A leucine on one strand of the target, an HTH LytTR-type domain-containing protein, lies cradled by the first helix of a 70-residue minibinder. The binder's second helix crosses a patch of aromatic side chains edged by polar loops. The structures described here are computed, and so is each verdict on whether a swap strengthens binding, weakens it or leaves it alone; nothing is measured.

Target sequence: MKVYIEKGKSEETEVYVYYKKMDKETKDLIDYVNQRIQTVVGYQNDRIHRILIKDIYYIEYVDEKTFLYLDHDVYLSHKKLYEWEKLLEESSFIRINKSTILNIHYLKSVRPLLSGRMEAKLMNGEHLIINRHYLSAFKKKFGL

Starting binder sequence: DEELTEEQAERYLRKLAVFLEAMYARVDEMRASGGVSEFEIAQFMFRARRAFHQQVEAEEAEEAERRRRQ

Structure prediction before any mutation:
């Protein structure tokens, strides 16, 4: 991969991606850039917040509500888990169990548990369980 | 991160099960009180799970260090 750096005249930094084939490496680069631009809505303390996709560590469905977990904060989402999975298709986000979508950018390490499950340690010190059913897709996306 | 033995994995899962039972019991109490929002409940669970795993990680690191010295 070659990188070209030029001083522009715009106040806003511009990103151009030139590619011959839309391969995994190119898709991952585009996803990385898009997550730093794209925002979604989250709710906290009766206020509406704009949240960058890159700041979401994981999304969890619990007690009939969907929550967005960031480094130190949590927000309520009005989107259902399947809507999140569709929105985040082809991204670093992947379903890891029936209730959780993980952003693998924040995955620090994984270790095996019993019954084909894995424990995922996140960069903020949280731990999540990857269920056996989702392990194949997880390994493919994580590069195992 | 060192791979867990079957015994170590069983111990972790038992500790996790005990913790989750206690956490959800507290969540049930919070809901019964009527003055706690689902957002506040989510924050409680987030912080509780984080604190639990910080403690577990510290205990595993101490155990791993003791094994290395033996």
């Amino acid at each position: 991969m070659k990188v070209y750096i030029e001083k522009g005249k715009s106040e806003e930094t511009e990103v151009y991606v030139y590619y011959k084939k839309m391969d995994k490496e190119t898709k991952d680069l585009i996803d990385y850039v898009n997550q730093r631009i794209q925002t979604v809505v989250g709710y906290q303390n009766d206020r509406i917040h704009r949240i960058l996709i890159k700041d979401i560590y994981y999304i969890e469905y619990v007690d009939e509500k969907t929550f967005l977990y960031l480094d130190h904060d949590v927000y309520l989402s009005h989107k259902k888990l399947y809507e999140w999975e569709k929105l985040l298709e082809e991204s670093s986000f992947i379903r890891i169990n029936k209730s959780t979508i993980l952003n693998i950018h924040y995955l620090k390490s994984v270790r095996p548990l019993l019954s084909g499950r894995m424990e995922a340690k996140l960069m903020n010190g949280e731990h999540l369980i990857i269920n056996r059913h989702y392990l194949s897709a997880f390994k493919k996306k994580f590069g195992l | 991160d060192e791979e867990l033995t079957e015994e170590q994995a069983e111990r972790y899962l038992r500790k996790l099960a005990v913790f989750l039972e206690a956490m959800y019991a507290r969540v049930d109490e919070m809901r019964a009180s009527g003055g706690v929002s689902e957002f506040e409940i989510a924050q409680f669970m987030f912080r509780a799970r984080r604190a639990f795993h910080q403690q577990v990680e510290a205990e595993e690191a101490e155990e791993a260090e003791r094994r290395r010295r033996q």

That leucine is the target's Leu114, and the aromatic patch includes its Phe67 and Tyr69. Each round alters the running best, which at first is the starting binder.

Round 1 swaps binder Phe39 to Ile, in the second helix, and is predicted to improve binding. The phenyl ring lay against target Gln44, Asn45 and Val74; isoleucine keeps Val74 and trades the amides for Phe67 and Tyr75. These greasier neighbours plausibly suit a hydrocarbon side chain better. Ile39 is carried forward.

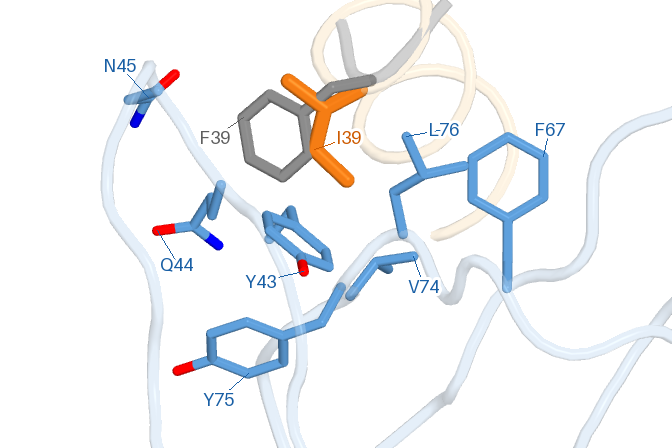
Phe39 to Ile near target Gln44, Phe67, Val74 and Tyr75, with the old side chain gray, the new one orange and target residues blue. Only one of the repeated predictions is pictured each time, with dashes for its possible hydrogen bonds; the text follows the consensus of the predictions, so the two can differ.

Round 2 changes binder Leu13 to Asp and Arg31 to Asn in the first helix, and Phe46 to Asn in the second. Computed binding goes down sharply. Asp13 exchanges nonpolar contact with target Leu114 for a salt bridge to Arg117, while Asn31 reduces a salt bridge with target Asp63 to a hydrogen bond. Asn46 hydrogen-bonds to target Tyr58 and Glu126 but leaves His72, Asp73 and Val74. The new polar links apparently cannot repay the lost packing.

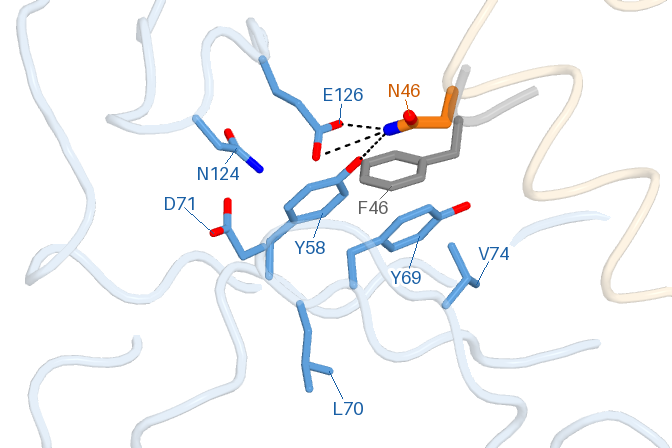
Phe46 to Asn among target Tyr58, Tyr69, Val74 and Glu126.

Round 3, binder Leu13 to Phe alone, brings a large predicted loss. Leucine rested on target Leu114, and the ring reaches Leu113 and Arg117 as well. Wider contact does not explain a loss, though the rigid ring may seat the helix less comfortably.

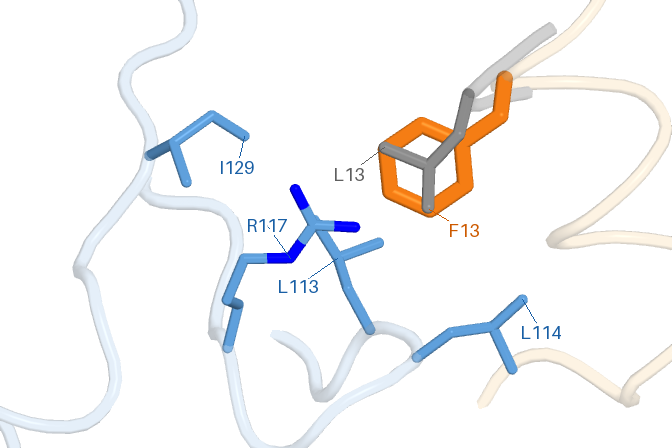
Leu13 to Phe beside target Leu113, Leu114 and Arg117.

In round 4, binder Glu38 to Arg, Ile39 to Leu and Glu60 to Asn, all in the second helix, are predicted to impair binding greatly. Arg38 adds contact with target Asp63 and Leu39 retains isoleucine's partners, but Asn60 gives up the salt bridge to target Arg111. The first helix also loses contacts with target Arg111 and Leu114, so the harm may extend beyond the swapped sites.

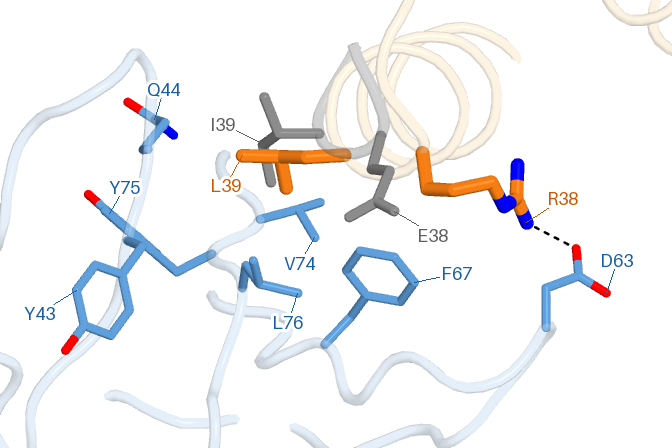
Ile39 to Leu and Glu38 to Arg, with target Asp63, Phe67, Val74 and Tyr75.

Round 5 combines binder Leu13 to Thr, Ala42 to Asn and Phe46 to Gln, giving a design far less likely to bind, by the model. The shorter Thr13 only grazes target Leu114. Asn42 hydrogen-bonds to target Tyr69, and Gln46 to target Glu126 and the Leu70 backbone. Polar groups must shed water to enter an interface, a cost these bonds may not cover.

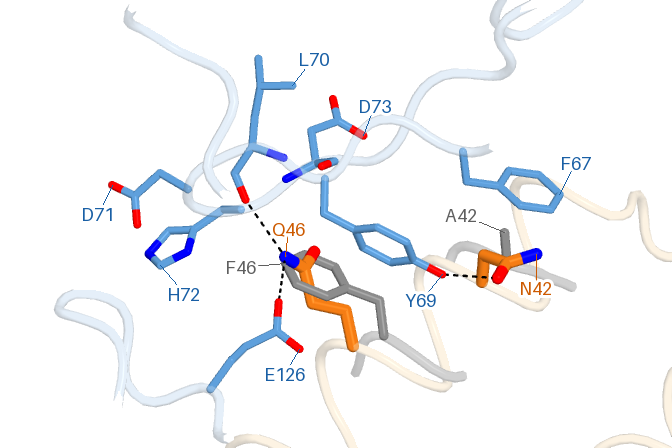
Phe46 to Gln and Ala42 to Asn near target Phe67, Tyr69, Leu70 and Glu126.

With binder Ile39 to Val, Arg50 to Gly and Glu60 to Asp in round 6, computed binding goes down. Valine shifts from the aromatic patch to target Gln44 and Leu76, and Asp60 no longer pairs with target Arg111. Glycine forfeits arginine's hydrogen bonds to target His72 and the backbones of Asp71 and Asn124, and may also loosen the second helix. The effects cannot be separated here.

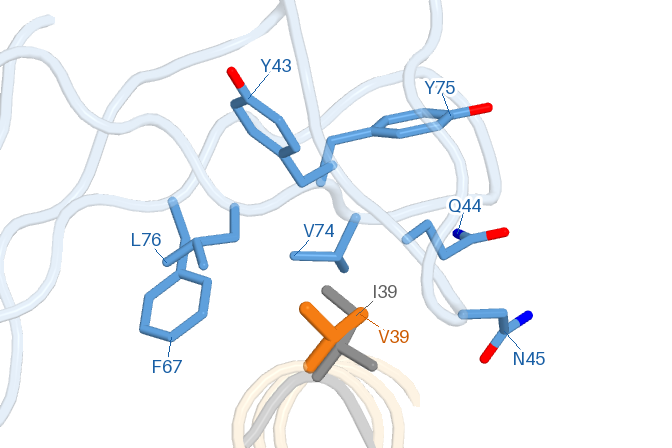
Ile39 to Val amid target Gln44, Phe67, Tyr75 and Leu76.

Round 7 swaps binder Arg50 to Lys and leaves predicted binding about level. Lysine drops the hydrogen bond to target His72 but keeps those to the Asp71 and Asn124 backbones, and still lies along Glu126. Either long, positive side chain seems able to serve these loops. The running best retains arginine.

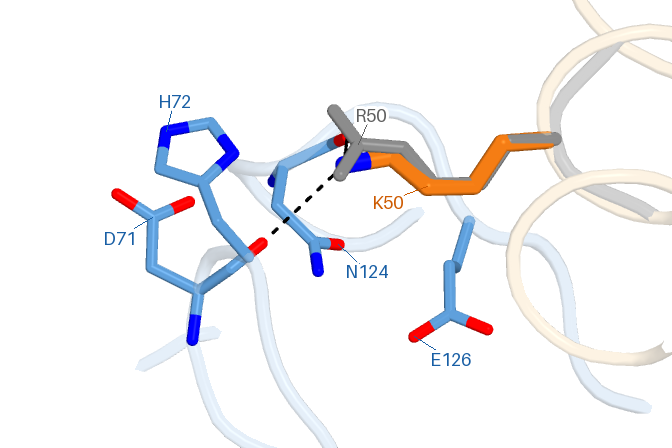
Arg50 to Lys with target Asp71, His72, Asn124 and Glu126.

Round 8 joins binder Glu10 to Arg, Phe46 to Met and Arg50 to Lys, for a predicted gain. Arg10 leans on target Leu114 as glutamate did. Flexible Met46 keeps the ring's contacts with target Tyr69, His72, Asp73 and Glu126, and Lys50 bonds to the target's Asp71 backbone. Nearby, binder Arg49 moves its salt bridge from target Glu60 to Glu126. Since lysine alone was neutral, the other swaps or the combination probably account for the gain. All three enter the running best.

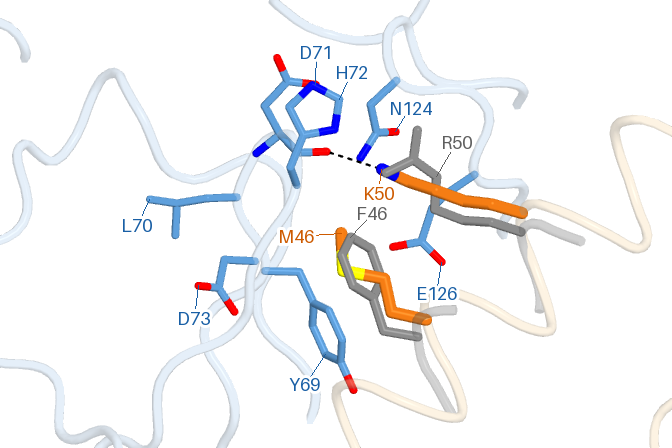
Phe46 to Met and Arg50 to Lys beside target Tyr69, Asp71, His72 and Glu126.

Binder Arg49 to Ala, in round 9, is predicted to impair binding severely. Arginine reached from the second helix to hydrogen-bond with target Tyr58 and pair with Glu126. A methyl group can do neither, and the binder can no longer be placed reliably on the target. This suggests that Arg49 anchors the interface.

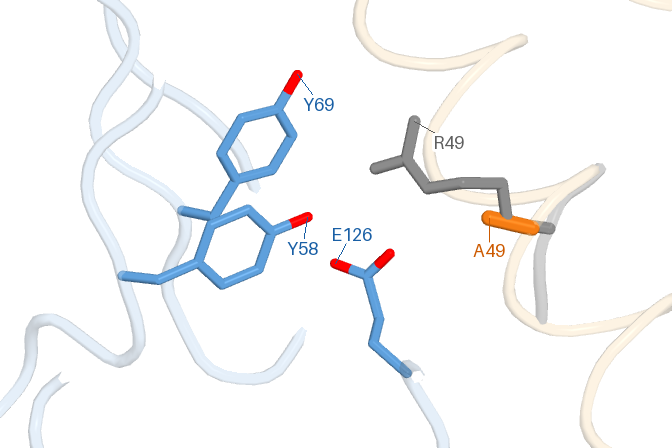
Arg49 to Ala, laid onto the earlier design's pose, with target Tyr58, Tyr69 and Glu126.

Round 10 makes binder Ala9 to Met, Arg31 to Lys and Ile39 to Tyr, and the design is less likely to bind, by the model. Met9 spreads from target Leu114 onto Pro112 and Leu113, while Lys31 preserves the salt bridge to target Asp63. Tyr39 leaves target Phe67, Tyr75 and Leu76 for Gln44, Asn45 and Val74. These were the original phenylalanine's partners, so the ring may undo the benefit of isoleucine.

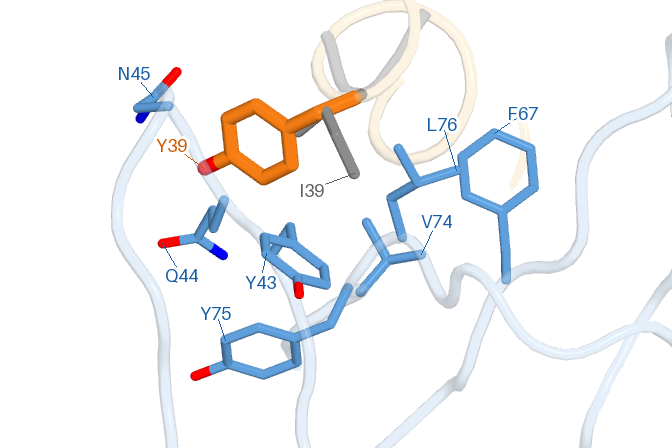
Ile39 to Tyr near target Gln44, Asn45, Phe67 and Val74.

In round 11, binder Leu13 to Ile, Arg49 to Phe and His53 to Met produce a large predicted loss. The old side chains met target Leu114, Tyr58, Glu126 and His127, but the new complex is too uncertain for its contacts to be read. Losing Arg49 could suffice, given the result with alanine.

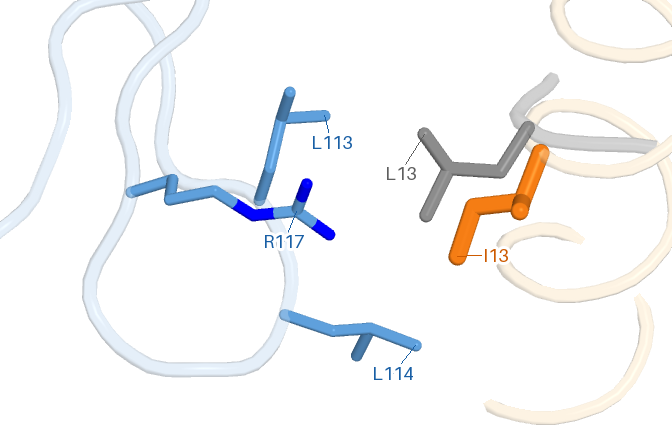
Leu13 to Ile, superimposed on the earlier design's pose, beside target Leu113, Leu114 and Arg117.

Round 12 shortens binder Glu60 to Asp, with computed binding essentially unchanged. The charge remains, but with one methylene fewer the salt bridge to target Arg111 lapses. That pairing therefore seems dispensable, which points toward the other swaps in rounds 4 and 6. The running best keeps glutamate.

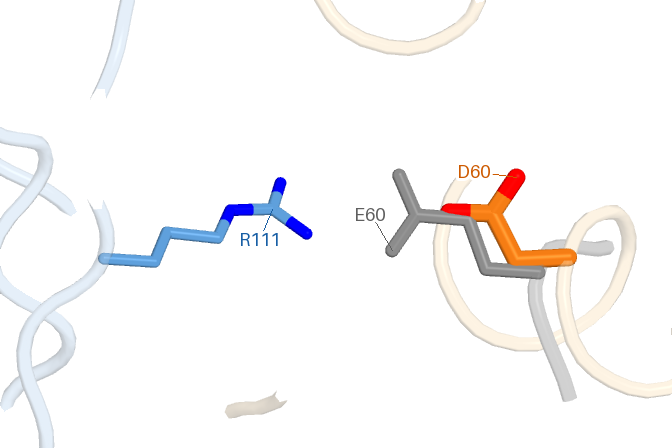
Binder Glu60 to Asp with target Arg111.

Round 13 swaps binder Met46 to Val, and computed binding goes down. Methionine stretched across target Tyr69, His72, Asp73 and Glu126, whereas valine meets only Tyr69. Both are nonpolar, so this position appears to need reach as well as hydrophobicity.

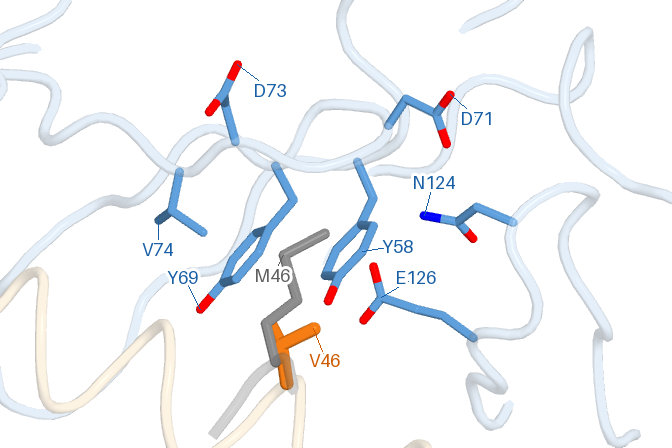
Met46 to Val among target Tyr69, Asp73, Val74 and Glu126.

Binder Glu38 to Val, Lys50 to Tyr and His53 to Met make the design of round 14 much less likely to bind, by the model. Val38 merely brushes target Lys65, where glutamate had rested, while Met53 maintains contact with target His127. Tyr50 settles on target Gly125, abandoning the Asp71 backbone bond and the contacts with Asn124 and Glu126. Losing that hold is a plausible cause, though it is not isolated.

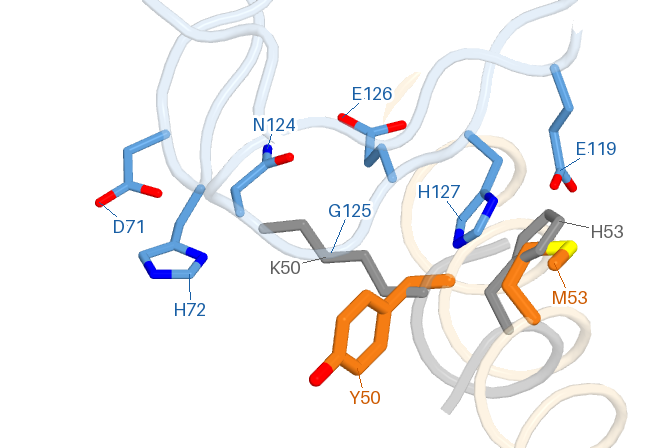
Lys50 to Tyr and His53 to Met near target Asp71, Gly125, Glu126 and His127.

Round 15 introduces binder Arg31 to Tyr, Arg49 to His and Lys50 to Thr. The predicted loss is large. The swaps remove positive side chains that engaged target Asp63, Glu126 and the Asp71 backbone, and no dependable bound arrangement emerges. Histidine, shorter and mostly uncharged, is probably a poor substitute for Arg49.

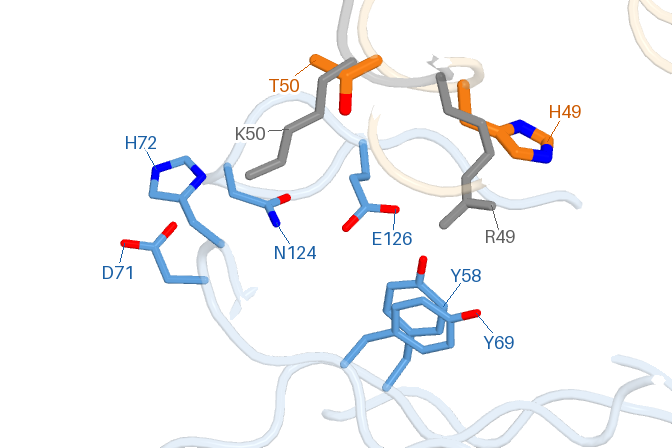
Lys50 to Thr and Arg49 to His with target Tyr58, Asp71 and Glu126.

In round 16, binder Gln43 to Arg, in the second helix, makes no appreciable difference to predicted binding. A hydrogen bond to target Asp73 becomes a salt bridge, and a bond to target Gln44 appears. However, the side chain leaves target Val74, and binder Ile39 parts from target Phe67, perhaps cancelling any benefit. Gln43 stays.

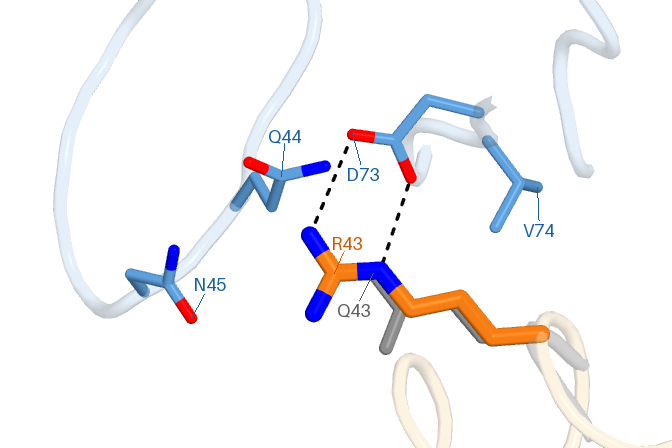
Gln43 to Arg beside target Gln44, Asp73 and Val74.

Round 17 swaps binder Val18 to Pro, in the first helix, and computed binding goes up. Neither residue makes lasting contact with the target, so local contacts do not explain the gain. Proline tends to bend a helix, and a small repositioning might account for binder Thr5 now meeting target Pro112. Pro18 joins the running best.

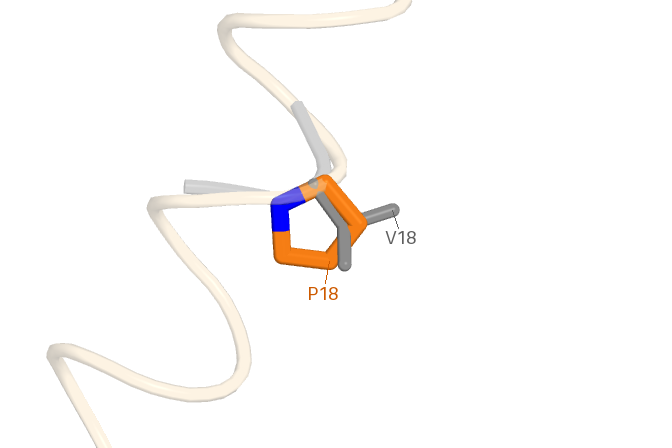
Val18 to Pro, with no target residue near enough to be drawn.

Binder Ala9 to Phe, in round 18, is predicted to impair binding strongly. Alanine nestled against target Leu113 and Leu114; the ring retains only Leu113. Binder Thr5 loses target Pro112, and binder Tyr12 loses both its contact with target Leu113 and its hydrogen bond to Glu119. The added bulk seems to prop the first helix away from the strand.

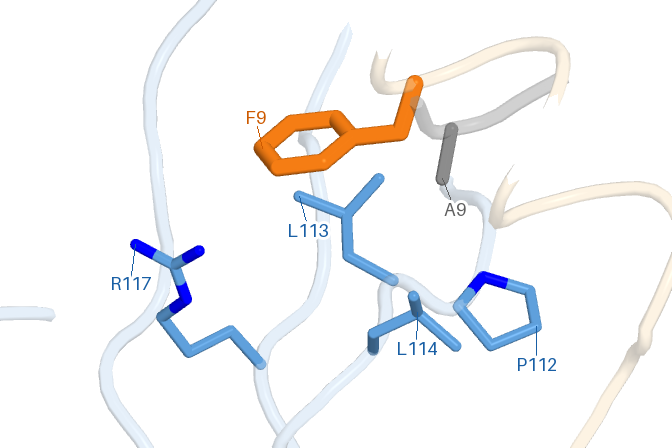
Ala9 to Phe near target Pro112, Leu113 and Leu114.

Round 19, binder Met46 to Gln, gives a predicted loss. Glutamine keeps target Tyr69, adds Val74 and hydrogen-bonds to Glu126 and the Leu70 backbone, but releases His72 and Asp73. Because the two side chains are similar in length, the comparison suggests that nonpolar packing is worth more here than a buried amide's bonds.

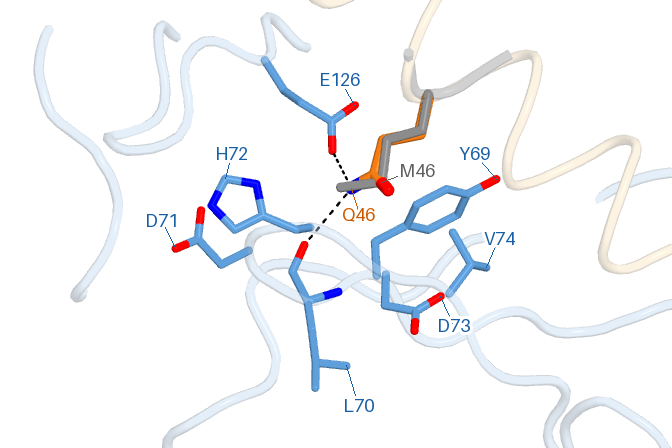
Met46 to Gln amid target Tyr69, Leu70, His72 and Glu126.

The overall best is the design from round 17, carrying Glu10 to Arg, Val18 to Pro, Phe39 to Ile, Phe46 to Met and Arg50 to Lys. By the model, it is far more likely to bind than the starting design, and its interface is predicted with confidence.

Final binder sequence: DEELTEEQARRYLRKLAPFLEAMYARVDEMRASGGVSEIEIAQFMMRARKAFHQQVEAEEAEEAERRRRQ

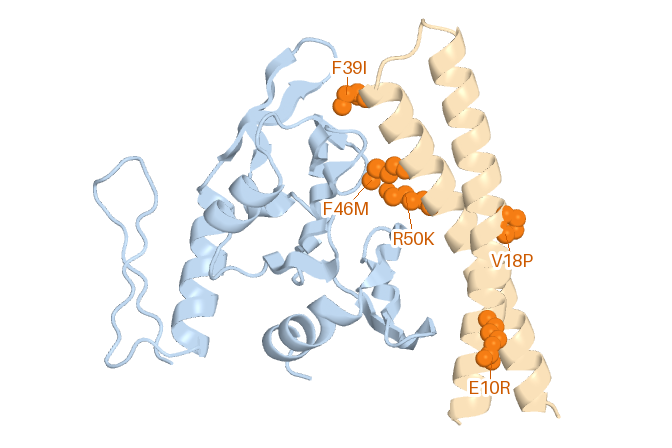
The whole final complex, with the target pale blue, the binder pale orange and side chains that differ from the start as orange spheres.

Against this target, the predictions favor a second helix that combines positive anchors with well-fitted nonpolar side chains. Binder position 49 calls for arginine, facing target Tyr58 and Glu126, and position 50 for lysine or arginine, reaching the target's loop backbone. Isoleucine is preferred to an aromatic ring at binder position 39, beside target Phe67 and Tyr75. Binder position 46 is best filled by a long nonpolar residue such as methionine, spanning target Tyr69 and the adjoining loop.

In the binder's first helix, the predictions favor small Ala9 and aliphatic Leu13 against target Leu114, together with Pro18, whose benefit appears indirect. There is more latitude in the second helix at binder positions 43 and 60. The changes to avoid, by the model, are removing Arg49, placing bulky rings at 9 or 13, and putting a short or polar residue at 46, even when the swap offers extra contacts or hydrogen bonds.